# Nanobody variants against a halobacterial thioredoxin

The target is thiol reductase thioredoxin from Halobacteria.

Target sequence: MAVTIKDFYADWCGPCKSQEQILEELEAEYDGVEFERIDVDERQEIANEYQVRSLPTLIVENDEGIVDRFVGVTQADDLTDAFEKAQAGAEA

Starting nanobody (VHH), numbered sequentially along the chain: EVQLVESGGGLVQPGRSLTLSCAASGFTGLFYMMGWYRQAPGKQRELVAAIVFGSTYYADSVKGRFTISRDNAKNSIYLQMNSLRPEDTALYYCAAKRGILSPLYWGQGTQVTVSS

All structures and binding outcomes here come from a predictive model and its scoring, not from lab measurements.

1. Tyr32Phe/Val52Ile/Ile100Leu is predicted to impair binding relative to the start. In the starting binder, Tyr32 (CDR1) and Val52 (CDR2) rest against target Trp12, while Ile100 (CDR3) lies along the target loop Arg53–Leu55. The model cannot place the variant reliably, and no single change can be blamed. The start remains the current lead.

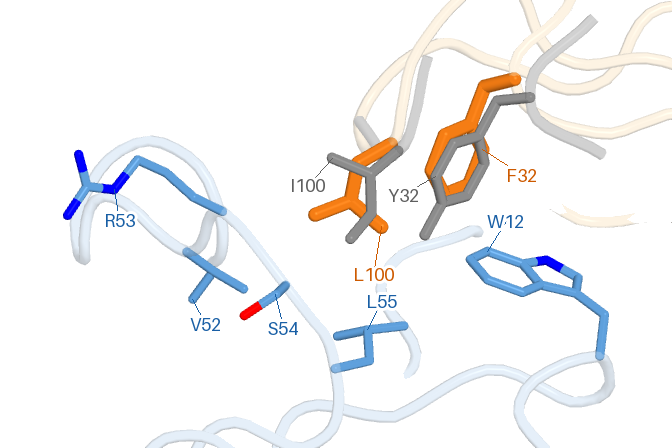
Ile100Leu and Tyr32Phe near target Trp12 and Val52–Leu55, with old side chains in gray, new ones in orange and target residues in blue. The close-ups each come from a single predicted structure, whose polar contacts are dashed; some don't hold up in repeat predictions, and the text doesn't count them.

2. Tyr32Ala is inferior by the score and is dropped. Alanine removes the ring that meets target Trp12, and the binder's placement becomes uncertain. A methyl group is probably too small to cover the indole from this position.

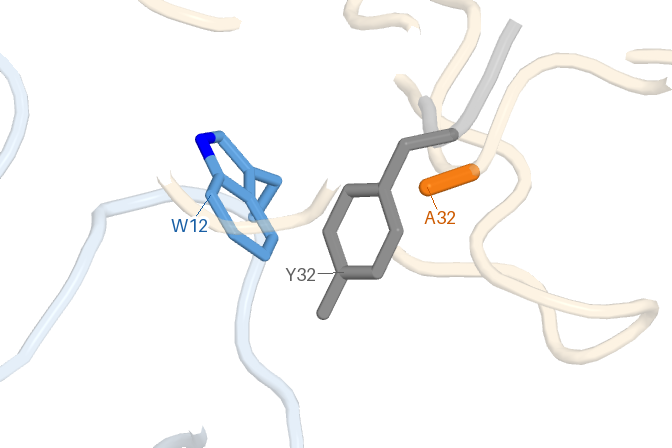
Tyr32Ala beside target Trp12.

3. Leu104His is predicted to improve binding. Both side chains at this CDR3 position touch target Asp41, but a polar imidazole is plausibly a better neighbor for a carboxylate than leucine is. Elsewhere in the loop, binder Ile100 gains contact with target Trp12, and binder Leu101 with target Val40, suggesting that CDR3 sits more snugly. This variant becomes the current lead.

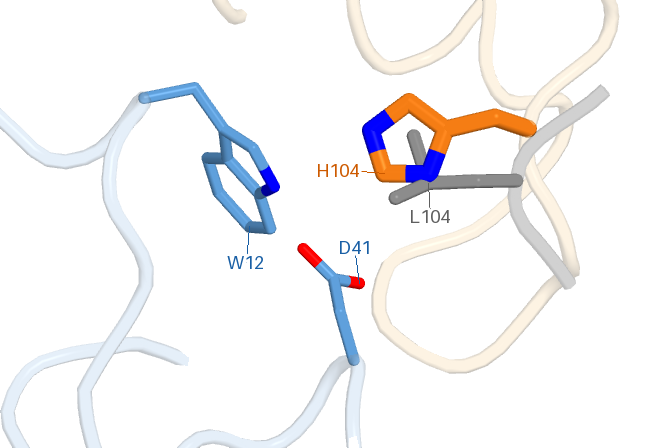
Leu104His with target Asp41 and Trp12.

4. Val52Gln is predicted to diminish binding sharply. The binder's valine offers a compact, nonpolar surface to target Trp12. Glutamine is longer and ends in an amide, which may be hard to accommodate there, although the modelled complex is too uncertain to show this. Valine stays.

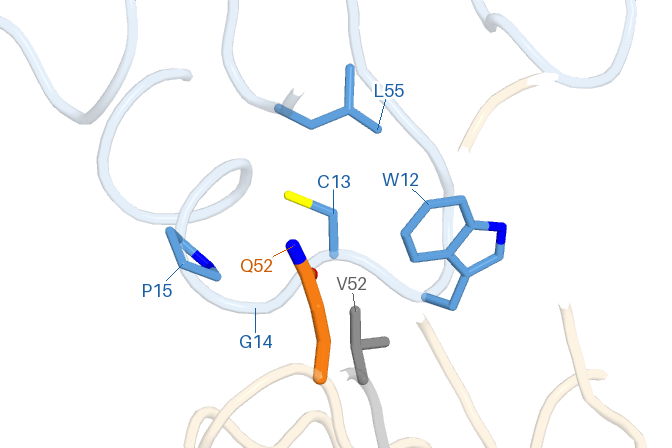
Val52Gln near target Trp12–Pro15 and Leu55.

5. With Tyr32Trp, predicted binding falls below that of the current lead. Tyrosine contacts target Trp12, whereas the tryptophan variant has no dependable docking. Taken with the alanine result, this suggests that the position suits a medium-sized ring. The change is not kept.

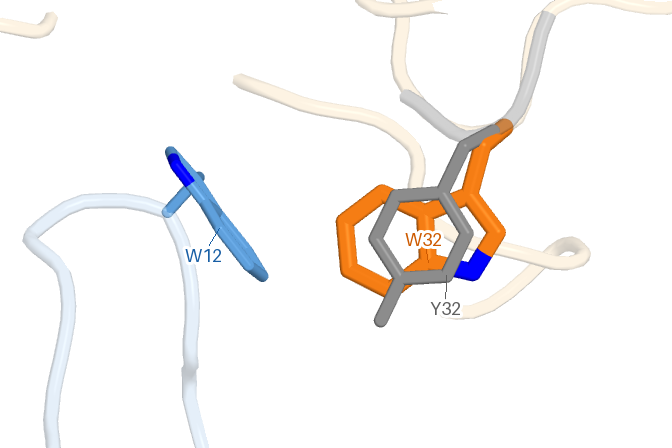
Tyr32Trp next to target Trp12.

6. Leu101Trp is far inferior by the score and is discarded. In the current lead, this CDR3 leucine nestles against target Val40 and the helical residues Ala47 and Asn48, while its backbone hydrogen-bonds to target Gln44. The variant's contacts cannot be assigned with confidence, but a rigid indole is likely too large for the space.

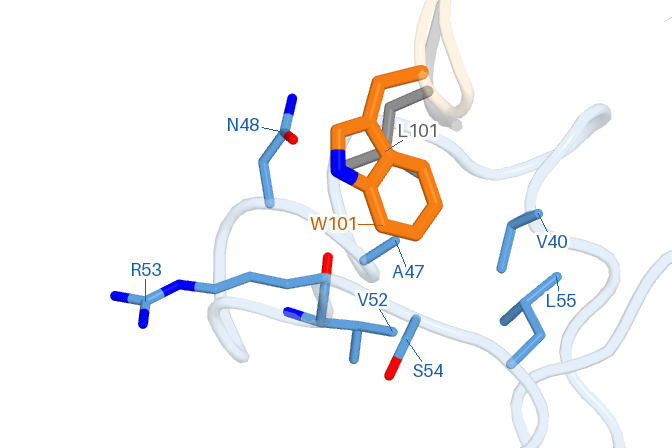
Leu101Trp among target Val40, Ala47, Asn48 and Val52–Leu55.

7. Ile100Leu leaves predicted binding essentially unchanged. Leucine keeps isoleucine's contacts with target Trp12 and Arg53–Leu55 and also reaches target Val52, but binder Leu101 loses its backbone hydrogen bond to target Gln44. The gain and loss may offset each other. The current lead retains isoleucine.

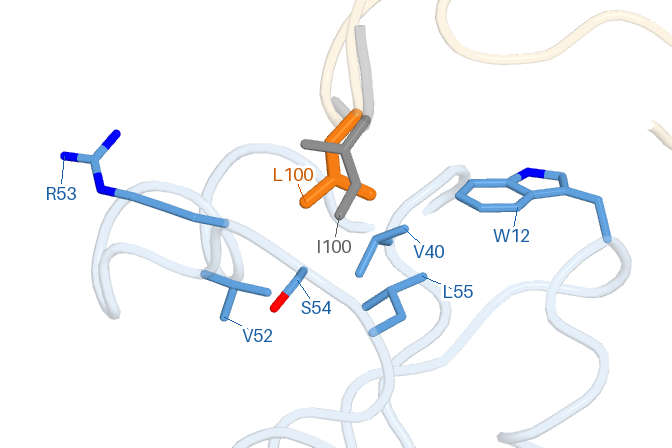
Ile100Leu with target Trp12, Val40 and Val52–Leu55.

8. His104Pro is predicted to impair binding. Histidine lies against target Asp41, and with proline the model finds no convincing arrangement of the two proteins. Proline both removes the polar side chain and restricts the CDR3 backbone, and either could matter. His104 is kept.

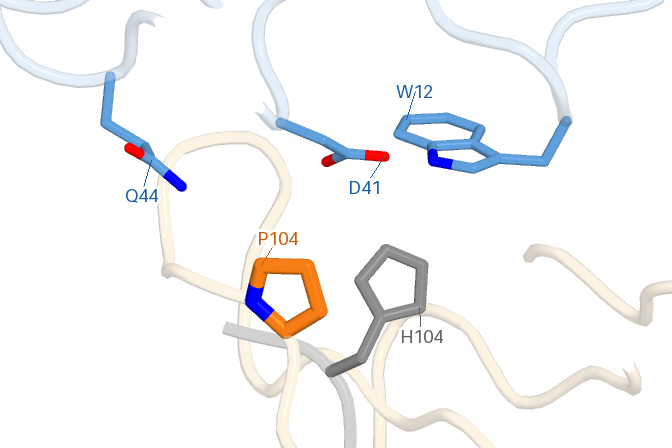
His104Pro near target Trp12, Asp41 and Gln44.

9. Met33Tyr brings a large drop in predicted binding and is set aside. Methionine in CDR1 leans on target Trp12, and its flexible chain can mold itself to a ring. A stiff, bulky tyrosine may crowd that spot, though the variant's geometry is unresolved.

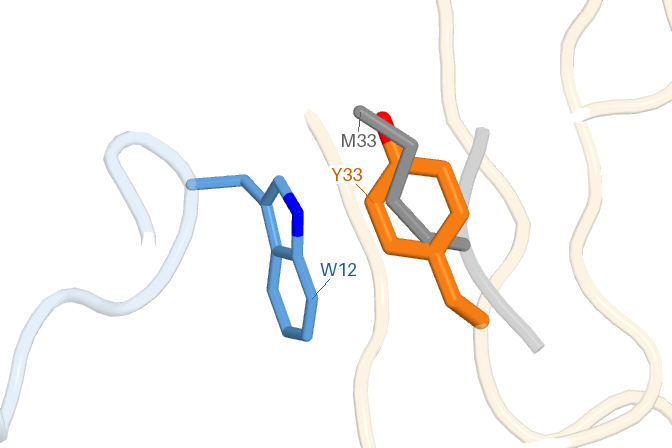
Met33Tyr beside target Trp12.

10. Leu101Tyr is predicted to diminish binding greatly, so leucine stays. Its fit against target Val40, Ala47 and Asn48 gives way to a poorly defined complex. Tyrosine and tryptophan both fare badly here, which supports the idea of a recess sized for an aliphatic side chain.

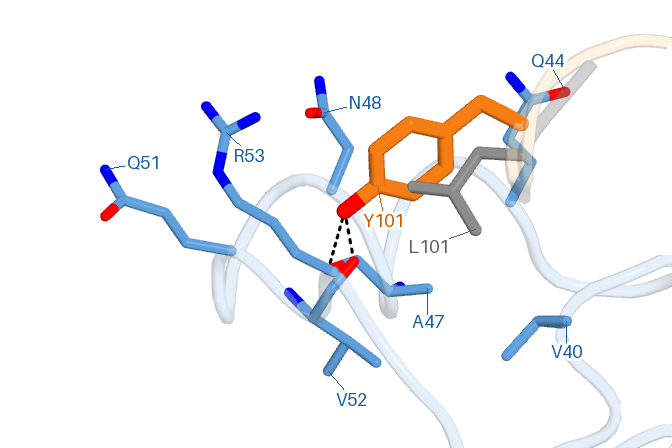
Leu101Tyr among target Val40, Gln44, Ala47, Asn48 and Gln51–Arg53.

11. Met33Arg scores far below the current lead and is not carried forward. No trustworthy contacts emerge to replace methionine's with target Trp12. Arginine is flexible too, but longer and charged. Together with the tyrosine result, this points to a need for a nonpolar side chain of modest bulk.

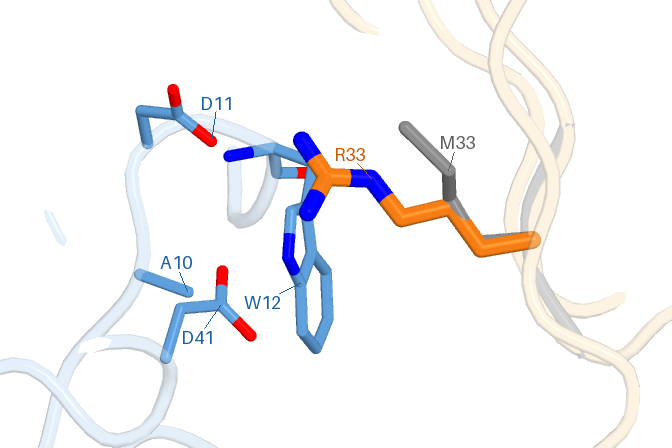
Met33Arg, laid onto the earlier design's pose, with target Ala10, Asp11, Trp12 and Asp41.

12. Ala50Asp/Ile100Phe/Pro103Gly is predicted to impair binding severely. In the current lead, Ala50 (CDR2) touches target Trp12, Ile100 spans that tryptophan and target Arg53–Leu55, and Pro103 (CDR3) only grazes target Gln44. The variant cannot be positioned with any certainty. A charge beside the indole, extra bulk at position 100 or a looser loop could each contribute, and their effects cannot be separated. None of the changes is kept.

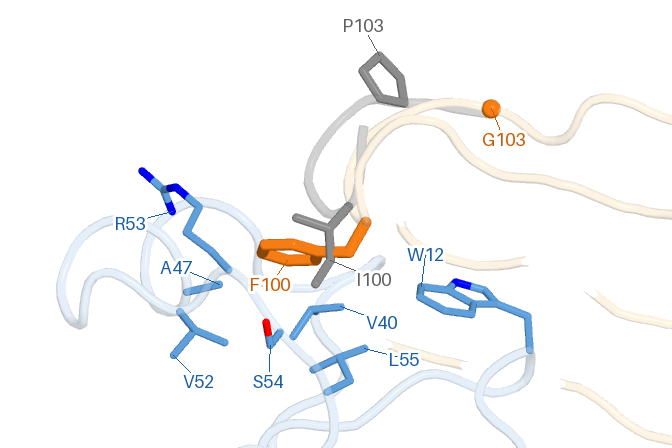
Ile100Phe and Pro103Gly with target Trp12, Val40, Ala47 and Val52–Leu55.

13. Tyr57Asn is predicted to boost binding. The CDR2 tyrosine sits against target Trp12 and Gly14. Asparagine preserves those contacts and adds hydrogen bonds to the backbone of target Asp11 and to target Lys17. That lysine also gains a hydrogen bond with the backbone of binder Tyr58 and a salt bridge with binder Asp60, while framework Leu47 loses touch with target Trp12. A short amide seems to suit the polar groups around the start of this target helix better than a large ring does. The variant, carrying Tyr57Asn/Leu104His, is now the current lead.

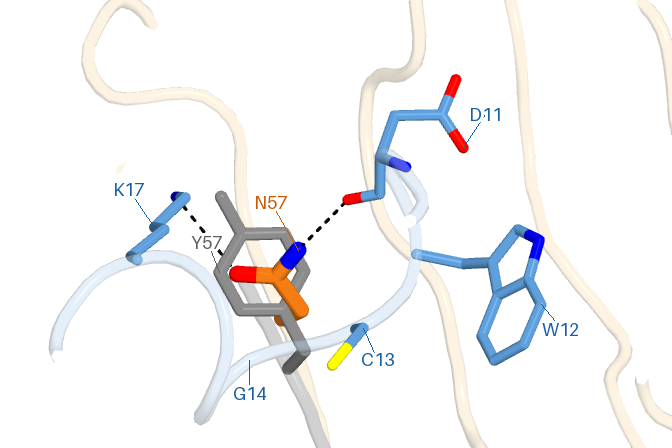
Tyr57Asn with target Asp11–Gly14 and Lys17.

14. Tyr32Phe/Phe53Gln/Gly99Glu is superior by the score. Phenylalanine meets target Trp12 as tyrosine does, so the hydroxyl appears dispensable. Binder positions 53 (CDR2) and 99 (CDR3) have no consistent contact with the target before or after. Binder Leu47 regains target Trp12, but binder Asn57 and Asp60 lose their bonds to target Lys17, and binder Ile100 parts from target Leu55. These contacts do not explain the improvement, and no one change can take the credit. All three pass into the current lead.

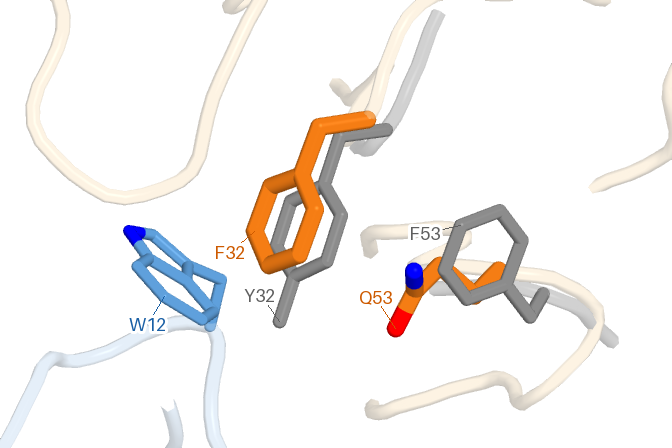
Tyr32Phe and Phe53Gln with target Trp12.

15. Asn57Ile/Leu101Asp/Ser102Asp is predicted to diminish binding steeply. Isoleucine touches target Trp12, Cys13 and Gly14, but its side chain cannot make asparagine's hydrogen bond to the target Asp11 backbone. In CDR3, Asp101 gives up leucine's close fit and merely brushes target Gln44 and Asn48. Binder Asp102 hardly reaches Gln44, and the backbone hydrogen bonds from positions 101 and 102 to that residue disappear. A carboxylate probably suits the nonpolar surface of target Val40 and Ala47 poorly, but each change's share of the loss is unknown. The current lead stands.

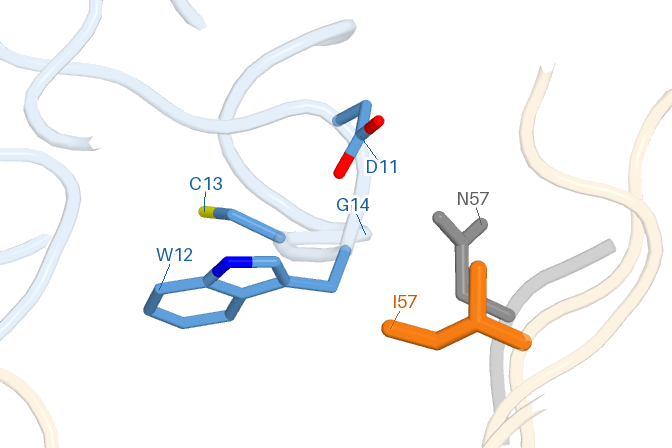
Asn57Ile beside target Asp11, Trp12, Cys13 and Gly14.

16. Ser102Thr is about level with the current lead by the score. Threonine keeps serine's hydrogen bond to target Gln44, as is reasonable for a bond made through the binder's backbone. Neighboring Leu101 loses its own bond to Gln44 at no evident net cost. Serine is retained.

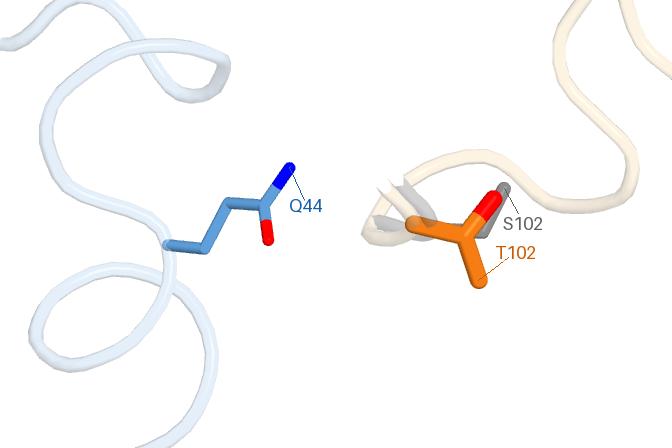
Ser102Thr beside target Gln44.

The best design overall is variant 14, which differs from the start by Tyr32Phe/Phe53Gln/Tyr57Asn/Gly99Glu/Leu104His. It is predicted to bind far better than the start, and its interface is modelled with moderate confidence.

Final sequence: EVQLVESGGGLVQPGRSLTLSCAASGFTGLFFMMGWYRQAPGKQRELVAAIVQGSTNYADSVKGRFTISRDNAKNSIYLQMNSLRPEDTALYYCAAKREILSPHYWGQGTQVTVSS

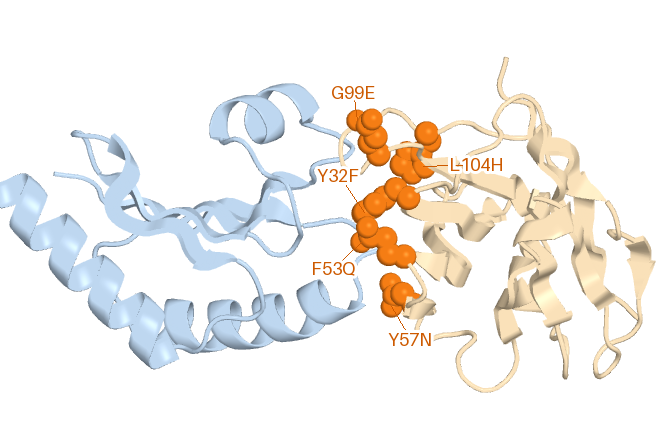
The final complex, with the target in pale blue, the binder in pale orange and side chains that differ from the start as orange spheres.

The predictions favor a binder that surrounds target Trp12 with closely fitted, largely nonpolar surface, supplied here by Phe32, Met33, Leu47, Val52, Ile100 and Lys97. They prefer a single aromatic ring at binder position 32, methionine at 33 and a compact hydrophobe at 52, and accept either isoleucine or leucine at 100. At a second patch, formed by target Val40, Ala47 and Asn48, they favor leucine at binder position 101.

Around these patches, the preferred partners are polar. Binder Asn57 hydrogen-bonds to the backbone of target Asp11, and framework Tyr37 also bonds to that residue. Target Asp41 forms a salt bridge with binder Lys97 and lies against binder His104, while the CDR3 backbone at 101 and 102 hydrogen-bonds to target Gln44.

The predictions argue against alanine or tryptophan at binder position 32, tyrosine or arginine at 33, glutamine at 52, large aromatics at 101 and proline at 104. Aspartate facing either nonpolar patch also looks unfavorable, although that evidence comes only from combined changes.